# Antibody side chains at the surface of a Pseudomonas Hpt domain

Target, an Hpt domain-containing protein from Pseudomonas viridiflava: EGLRLAAGKPDLAADMLAMSLASLDADREAIRAARANDDIQGLIERVHRLHGATRYCGVPQLRTACQRAETLLKQNAPHTEDALDDLDKAITRLEAEARVTA

Starting antibody Fv: VH: QVQLVQSGAELKKPGASVKLSCKASGYTFTNYWMSWVKQATGQGLEWIGEINPNNGNAYYNEKFKGRATLTADKSTSTAYMELRSLRSEDSAVYFCARNGVYRTLTIWGTGTTVTVSS VL: DIQMTQSPSSLSASVGDRVTITCKASDHIDNLVAWYQQKPGQAPRLLISGAKRLKTGVPSRFSGSGTGKDYTLTISSLQPEDFATYYCQQYYSYTYTFGGGTKVEIK

In silico complex, binder last:
């Protein structure tokens, strides 16, 4: 998906990836802040926004982590903390991959 | 600023009922489940149940099922716990506690002492 | 119901001591363990969730560990404000259950 969006325009693809990376960092920090503040609505809103954004990037691991985190948050489920940890790791992994390909 | 303020001490006779209140402030009441916890004097903690204030769904410890009723009033941001057919063993401090994002009890109320004596 | 067997029920220790409190579940609880501190006349305070995750504002001398059925709260160097009763709690099942508590007293 990401490669198809970037076909024929290498400089534009790098700019789109860089913009996605900045957005990922902002979401990561917002999620971390909401976790520290026990802010369930803030967590739901930020994870939902990030989940929606994964439809436009070829990032199936991040999308799956977002879906699990959003589902468990809305259910007030006991494994929500694990799901949010996994989401944080998925963002970190994607950020590392983006820096290598940029 | 997040507070759970509980109703005052109660003195009851065996066989009576008591309804305790827990008023929440400083957060959106309907976004968090509310638990109730019993602590008899000098004893440990015992979970009674929890309620989702948004839809009224409640889950109970089997030990209290049939005697305890949890309700919530969205308009006043107040949770209630009613305990029926009181016995001397029900003498305790009763806490309300907000379930946090991870279902642990992150914010606790001030506690209400209930004394059941003949 | 999943029982939480906490030991010891009380202990005496000096400031600076390392304190270890254990909690054994009657069934596997997948690290869904919380630890609370309670001082006389006060409501409990959440210290740790998920067996090992220290909550914001809790001193780093507190730590949690364990897997399966066996969980431990450790205070690496006791301070005067740490003399209190400590409770474990499982939140794996629909019915939360607490350990019986451990009273930590000054020696």
């Amino acid at each position: 998906e990401g490669l198809r969006l970037a076909a024929g325009k290498p400089d534009l693809a790098a700019d789109m990836l860089a913009m996605s990376l900045a957005s990922l960092d902002a979401d990561r920090e917002a999620i971390r802040a909401a976790r520290a503040n026990d802010d369930i609505q803030g967590l739901i809103e930020r994870v939902h926004r990030l989940h929606g954004a994964t439809r436009y990037c070829g990032v199936p691991q991040l999308r799956t982590a977002c879906q699990r985190a959003e589902t468990l948050l809305k259910q007030n489920a006991p494994h929500t903390e694990d799901a949010l940890d996994d989401l944080d790791k998925a963002i970190t992994r994607l950020e590392a991959e983006a820096r290598v390909t940029a | 600023q997040v507070q759970l303020v509980q109703s005052g001490a109660e003195l009851k006779k065996p066989g009576a009922s008591v309804k305790l209140s827990c008023k929440a402030s400083g957060y959106t009441f309907t976004n968090y489940w509310m638990s109730w916890v019993k602590q008899a004097t000098g004893q440990g903690l015992e979970w009674i149940g929890e309620i989702n204030p948004n839809n009224g769904n409640a889950y109970y410890n089997e030990k209290f099922k049939g005697r305890a009723t949890l309700t919530a009033d969205k308009s006043t941001s107040t949770a209630y716990m009613e305990l029926r057919s009181l016995r001397s063993e029900d003498s305790a401090v009763y806490f309300c506690a907000r379930n946090g994002v991870y279902r642990t009890l992150t914010i606790w109320g001030t506690g209400t002492t209930v004394t059941v004596s003949s | 119901d999943i029982q939480m067997t906490q030991s010891p029920s009380s202990l005496s220790a000096s400031v600076g001591d390392r304190v270890t409190i254990t909690c054994k579940a009657s069934d596997h609880i997948d690290n869904l363990v919380a630890w609370y501190q309670q001082k006389p006349g006060q409501a409990p305070r959440l210290l740790i969730s998920g067996a090992k995750r220290l909550k914001t504002g809790v001193p780093s001398r507190f730590s949690g560990s364990g897997t399966g059925k066996d969980y431990t709260l450790t205070i690496s160097s006791l301070q005067p404000e740490d003399f209190a009763t400590y409770y474990c709690q499982q939140y794996y099942s629909y019915t939360y259950t607490f350990g019986g508590g451990t009273k930590v007293e000054i020696k």

The site comprised target loop residues Asp38, Asp39 and Asn76 to His79, plus neighboring helices bearing Arg35, Ile40, Leu43 and the acidic Glu81, Asp82 and Asp85. Antibody residues are marked HC (heavy chain) or LC (light chain) and numbered sequentially along each chain; unmarked residues are the target's.

All structures and binding changes were computed, and none was checked by measurement. Each round was compared with the parent sequence, the best design up to that point.

## The two loops and the acidic helix

Round 1 combined HC Arg98→Met, removing a salt bridge to Asp38, with LC Leu32→Tyr, replacing a side chain that lay against Pro78 and His79. Predicted affinity was about the same, and the parent stayed. The methionine only grazed Asp38, while the tyrosine met His79 and Glu81 and hydrogen-bonded to Asp82. Gains and losses may have canceled.

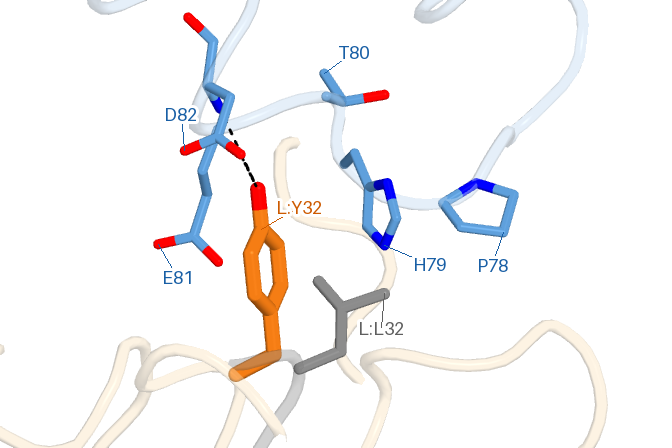
LC Leu32→Tyr beside Pro78 to Asp82, with the old side chain gray, the new one orange and target residues blue. Each close-up shows one of several predicted models, with close polar atoms joined by dashes; the text follows the consensus of the predictions, so the two can differ.

In round 2, HC Trp33→Arg replaced a ring that just brushed Asn76. The variant ranked far worse and was dropped. It could not be placed reliably on the target. So light a contact hardly explains that, though the tryptophan may have supported the antibody's own loops.

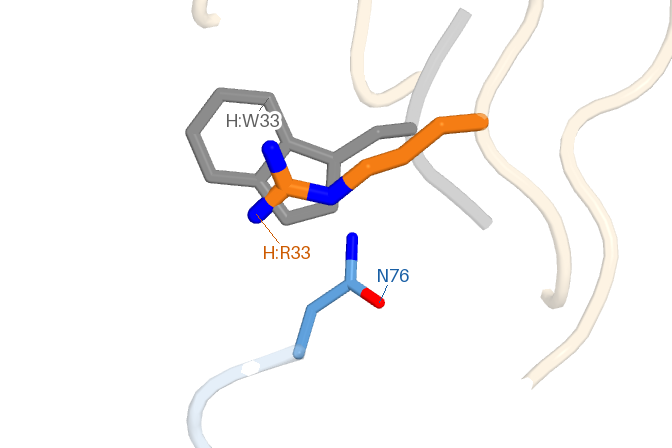
HC Trp33→Arg near Asn76.

Round 3 paired LC Arg53→Glu with LC Tyr91→Glu. The arginine had formed salt bridges with Glu81, Asp82 and Asp85, and the tyrosine had skimmed Pro78 and Glu81. Predicted affinity fell sharply, so neither was kept. The binding geometry was uncertain, but repulsion between the added carboxylates and the acidic helix is plausible.

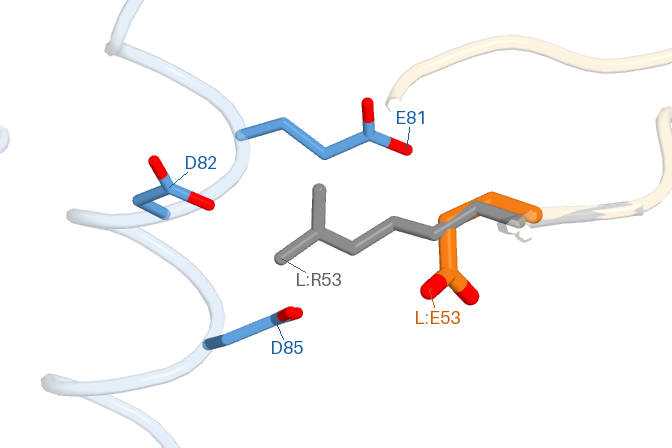
LC Arg53→Glu overlaid on the parent's pose, with Glu81, Asp82 and Asp85.

Round 4 tried HC Gly100→Ile at a CDR-H3 position in faint contact with Asp38 and Asn76. The swap was predicted to diminish binding greatly and was discarded. No dependable complex emerged; the loop may need glycine's small size or backbone freedom.

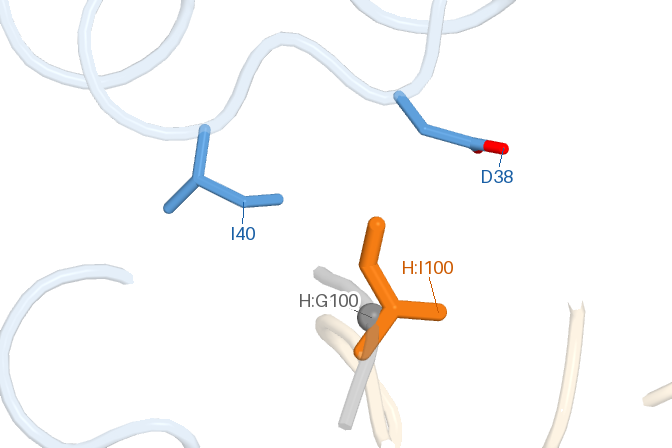
HC Gly100→Ile with Asp38 and Ile40.

Round 5 brought LC Leu32→Val, against Pro78 and His79, and LC Arg53→Lys, where the arginine bridged the helix acids but also sat near Arg35. The pair ranked better and became the parent sequence. Valine preserved the leucine's contacts. Lysine kept the bridges to Asp82 and Asp85 and touched Glu81 without bridging it. It also avoided the like-charge approach to Arg35, which may have helped, though neither swap was tested alone.

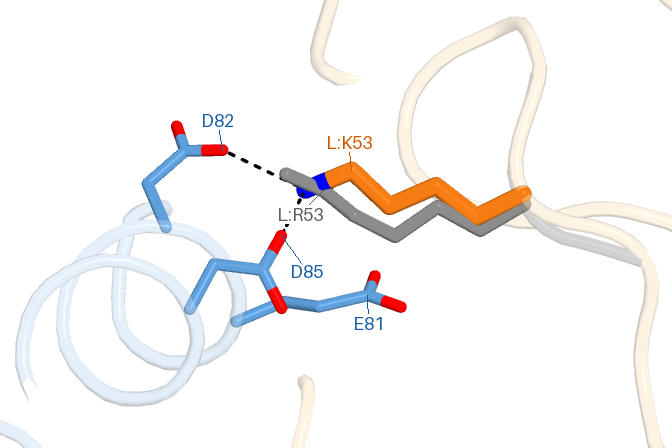
LC Arg53→Lys with Glu81, Asp82 and Asp85.

## Around Asp38 and Arg35

Round 6 joined HC Thr106→Lys, at a hydrogen-bond partner of Asp38, with LC Tyr92→Asn, on the fringe of Pro78 and His79. Predicted affinity rose, and both were carried forward. The lysine formed a salt bridge to Asp38 as HC Arg98 lost its own. The asparagine stayed peripheral, while LC Tyr91 settled against Pro78. Either the new charge pairing or the closer packing could have contributed.

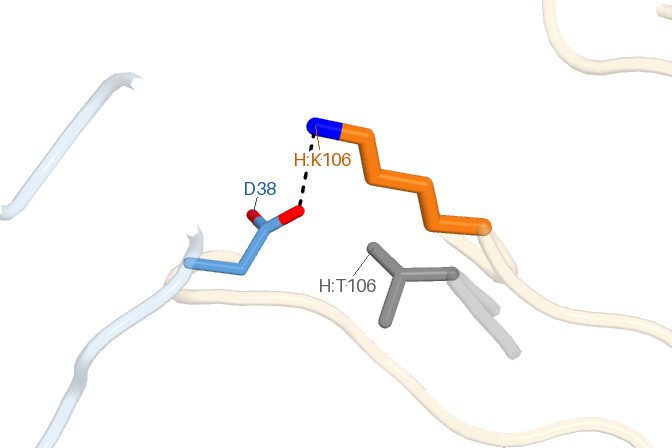
HC Thr106→Lys beside Asp38.

HC Tyr102→Glu, in round 7, replaced a ring that hydrogen-bonded to Arg35 and rested on Thr80, Glu81 and Leu84. Predicted affinity was much lower, and the tyrosine stayed. The model offered no trustworthy arrangement. Glutamate might seem a natural partner for Arg35, but it probably sacrificed aromatic packing and put negative charge near Glu81.

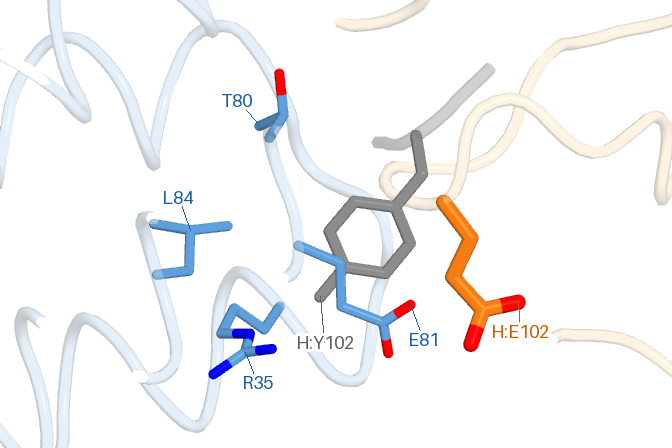
HC Tyr102→Glu with Arg35, Thr80, Glu81 and Leu84.

Round 8 made HC Tyr32→Lys and LC Tyr91→Lys. The HC ring had covered Ile40 and hydrogen-bonded to the backbone of Asp38 and Ile40; the LC ring had leaned on Pro78. This design ranked far worse and was set aside. HC Lys32 bonded to the backbone of Asn37 and Asp38, and LC Lys91 bridged to Glu81. However, both rings' packing was gone, as were the LC Val32 contact with Pro78 and the LC Asp30 bond to His79. The new polar contacts apparently could not compensate.

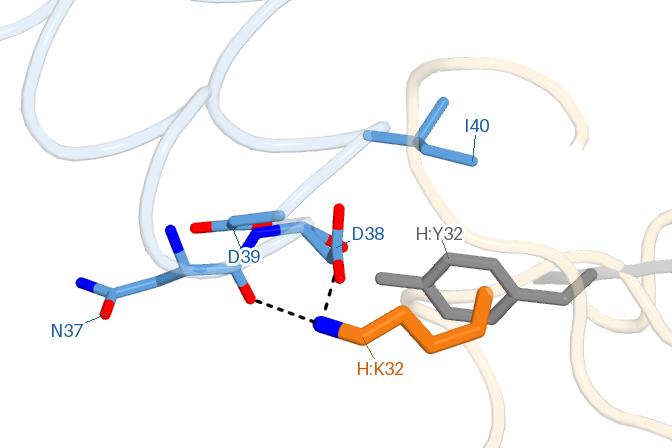
HC Tyr32→Lys beside Asn37, Asp38, Asp39 and Ile40.

## CDR-H3 and the light-chain contacts

Round 9 tested HC Asn99→Ile, where the asparagine had only glanced off Asn76. It was predicted to boost binding and entered the parent sequence. Isoleucine itself made just marginal contact with Ile40 and Asn76, but the HC Gly100 backbone gained a hydrogen bond to Asn76. HC Arg98 regained its bridge to Asp38, while HC Lys106 lost contact there and HC Tyr102 left Thr80. The benefit may therefore have come from reshaping the loop.

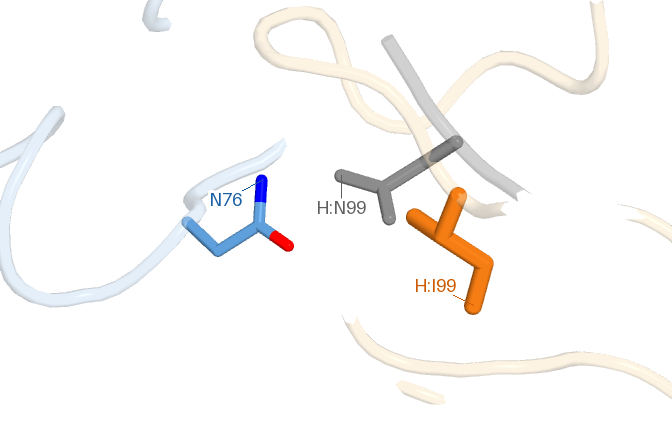
HC Asn99→Ile near Asn76.

Round 10 introduced HC Arg103→Leu and LC Ser49→Leu. The arginine had stretched along Asn76, Ala77 and Pro78, and the framework serine had hydrogen-bonded to Glu81. Predicted affinity fell steeply, leaving the parent in place. With no reliable structure, the cause is uncertain, but leucine offers neither arginine's reach nor serine's hydroxyl.

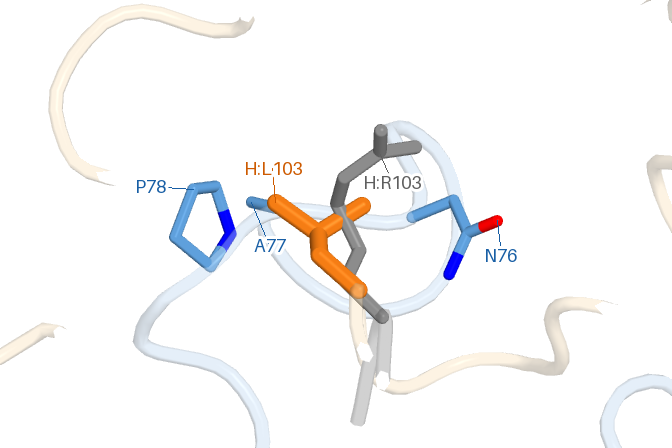
HC Arg103→Leu overlaid on the parent's pose, with Asn76, Ala77 and Pro78.

In round 11, HC Val101→Lys accompanied LC Lys53→Asn. The valine had nestled against Asp38, Ile40 and Leu43, its backbone bonded to Asp38, while the lysine had bridged Asp82 and Asp85. The combination ranked far worse and was rejected. Its docking was unresolved. Putting a charge into a hydrophobic patch and removing one from beside the acids could each have been costly.

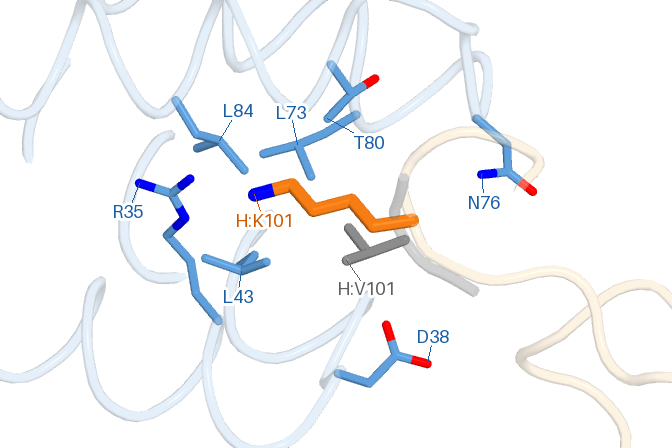
HC Val101→Lys overlaid on the parent's pose, with surrounding residues including Asp38, Leu43 and Leu73.

## The rim and center of the site

LC Ser93→Thr, in round 12, altered a residue at the very edge of Pro78. Predicted affinity held about level, and the parent was retained. Threonine made no lasting target contact, suggesting that this position contributed little.

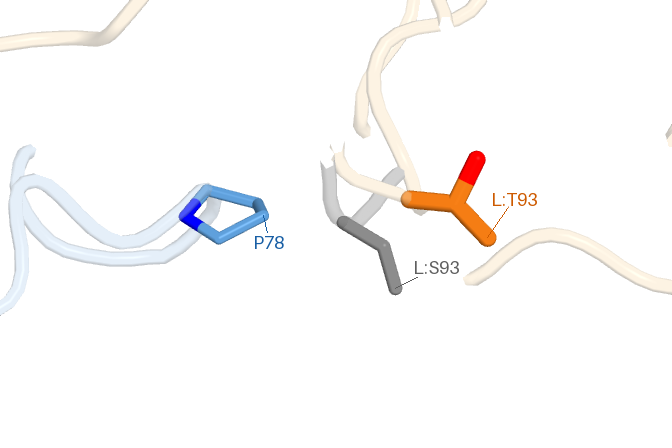
LC Ser93→Thr near Pro78.

Round 13 coupled HC Tyr102→His, at the ring touching Arg35 and Glu81, with LC Tyr94→Arg, at one that grazed Gln75. The pair was predicted to diminish binding substantially and was not adopted. Histidine stayed against Glu81 and bonded to its backbone, but the bond to Arg35 vanished, as did that from HC Gly100 to Asn76. The arginine found no steady partner. Histidine may be too short here, though the second swap clouds that reading.

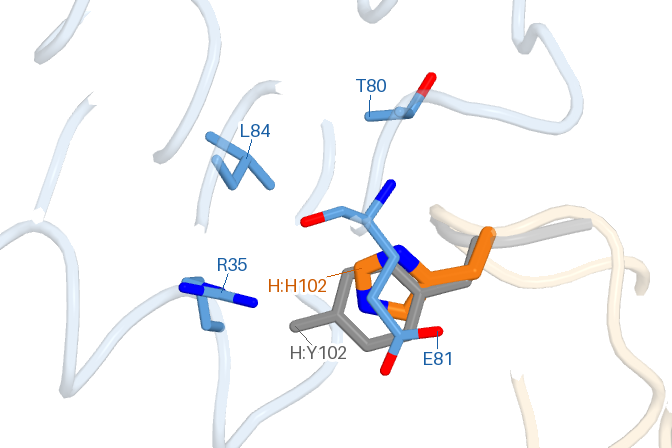
HC Tyr102→His with Arg35, Thr80, Glu81 and Leu84.

Round 14 made two conservative swaps: HC Val101→Ile, against Asp38, Ile40 and Leu43, and LC Tyr91→Phe, against Pro78. Predicted affinity was lower, so both were left behind. Isoleucine retained the Asp38 and Ile40 contacts but touched Arg35 instead of Leu43, and phenylalanine still met Pro78. A poorer fit for the larger side chain is one possibility, and the missing hydroxyl another.

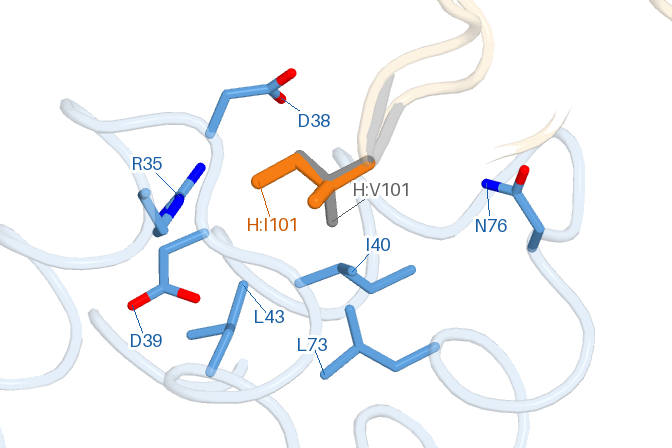
HC Val101→Ile among residues including Arg35, Asp38, Ile40 and Leu43.

Round 15 tried HC Ala58→Thr at a CDR-H2 position with no persistent target contact. It ranked about the same, and the parent stood. Threonine also stayed clear of the target; a new hydrogen bond from LC Tyr94 to the Gln75 backbone brought no evident benefit.

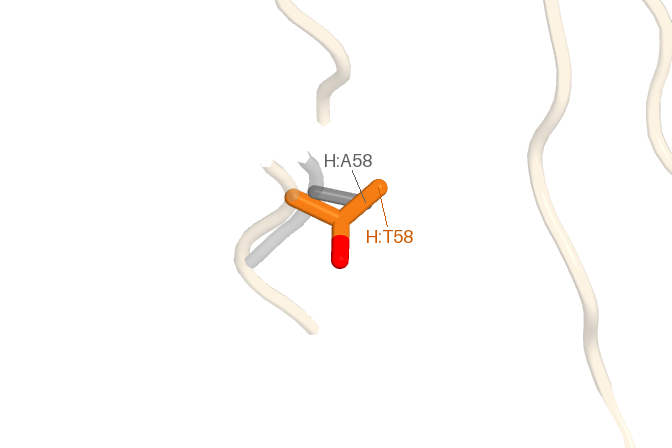
HC Ala58→Thr, with no target residue close enough to draw.

Round 16 combined HC Tyr102→Glu, at the contact with Arg35 and Glu81, and HC Arg103→Trp, along Asn76 to Pro78. Predicted affinity was far lower, and the parent was unchanged. No credible pose was obtained. The glutamate had already fared badly alone, so this said little about tryptophan.

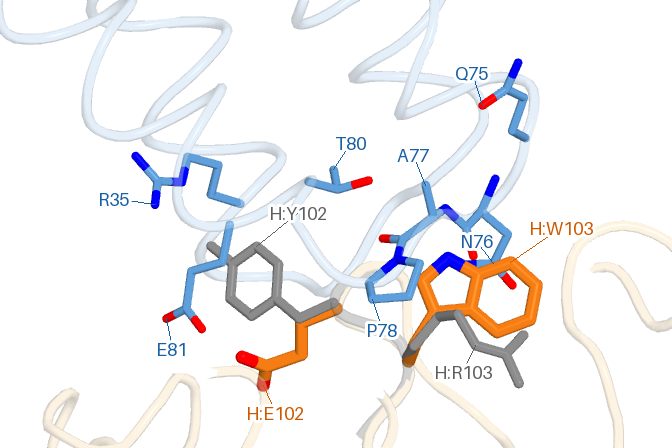
HC Tyr102→Glu and HC Arg103→Trp overlaid on the parent's pose, with residues including Arg35, Asn76, Pro78 and Glu81.

## What this target wants

The best design was the round 9 parent, carrying HC Asn99→Ile and Thr106→Lys with LC Leu32→Val, Arg53→Lys and Tyr92→Asn. It ranked far better than the start, with a confidently predicted interface.

Final sequence: VH: QVQLVQSGAELKKPGASVKLSCKASGYTFTNYWMSWVKQATGQGLEWIGEINPNNGNAYYNEKFKGRATLTADKSTSTAYMELRSLRSEDSAVYFCARIGVYRTLKIWGTGTTVTVSS VL: DIQMTQSPSSLSASVGDRVTITCKASDHIDNVVAWYQQKPGQAPRLLISGAKKLKTGVPSRFSGSGTGKDYTLTISSLQPEDFATYYCQQYNSYTYTFGGGTKVEIK

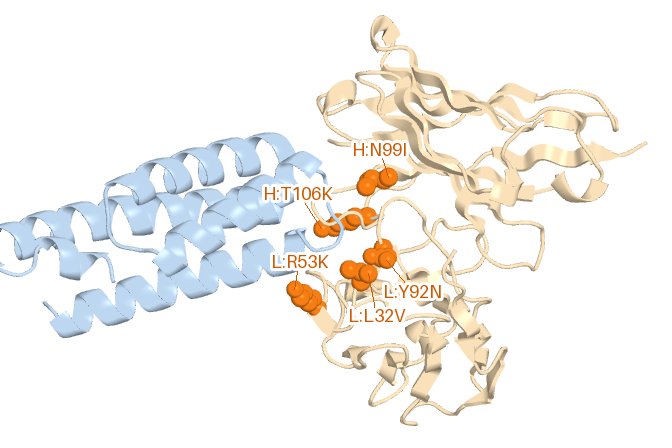
The final complex, with the target pale blue, the antibody pale orange and changed side chains as orange spheres.

Around Asp38, Ile40 and Leu43, the predictions favored aromatic HC Tyr32, compact hydrophobic HC Val101 and a positive partner for Asp38, finally HC Arg98. Within CDR-H3 they favored isoleucine at HC 99, glycine at HC 100 and HC Tyr102 spanning Arg35 and Glu81.

The Asn76 to His79 loop was best served by long HC Arg103, packing from LC Val32 and LC Tyr91, and a hydrogen bond from LC Asp30. The acidic helix was met by positive LC Lys53 and LC Lys55 and the hydroxyl of LC Ser49. Many of these preferences rest on paired swaps, and LC Asp30 and LC Lys55 were never varied.

The predictions argued against acids near Glu81, bulk at HC 100, and trading HC Trp33, HC Val101 or the contacting tyrosines for charged residues, even when a new salt bridge formed.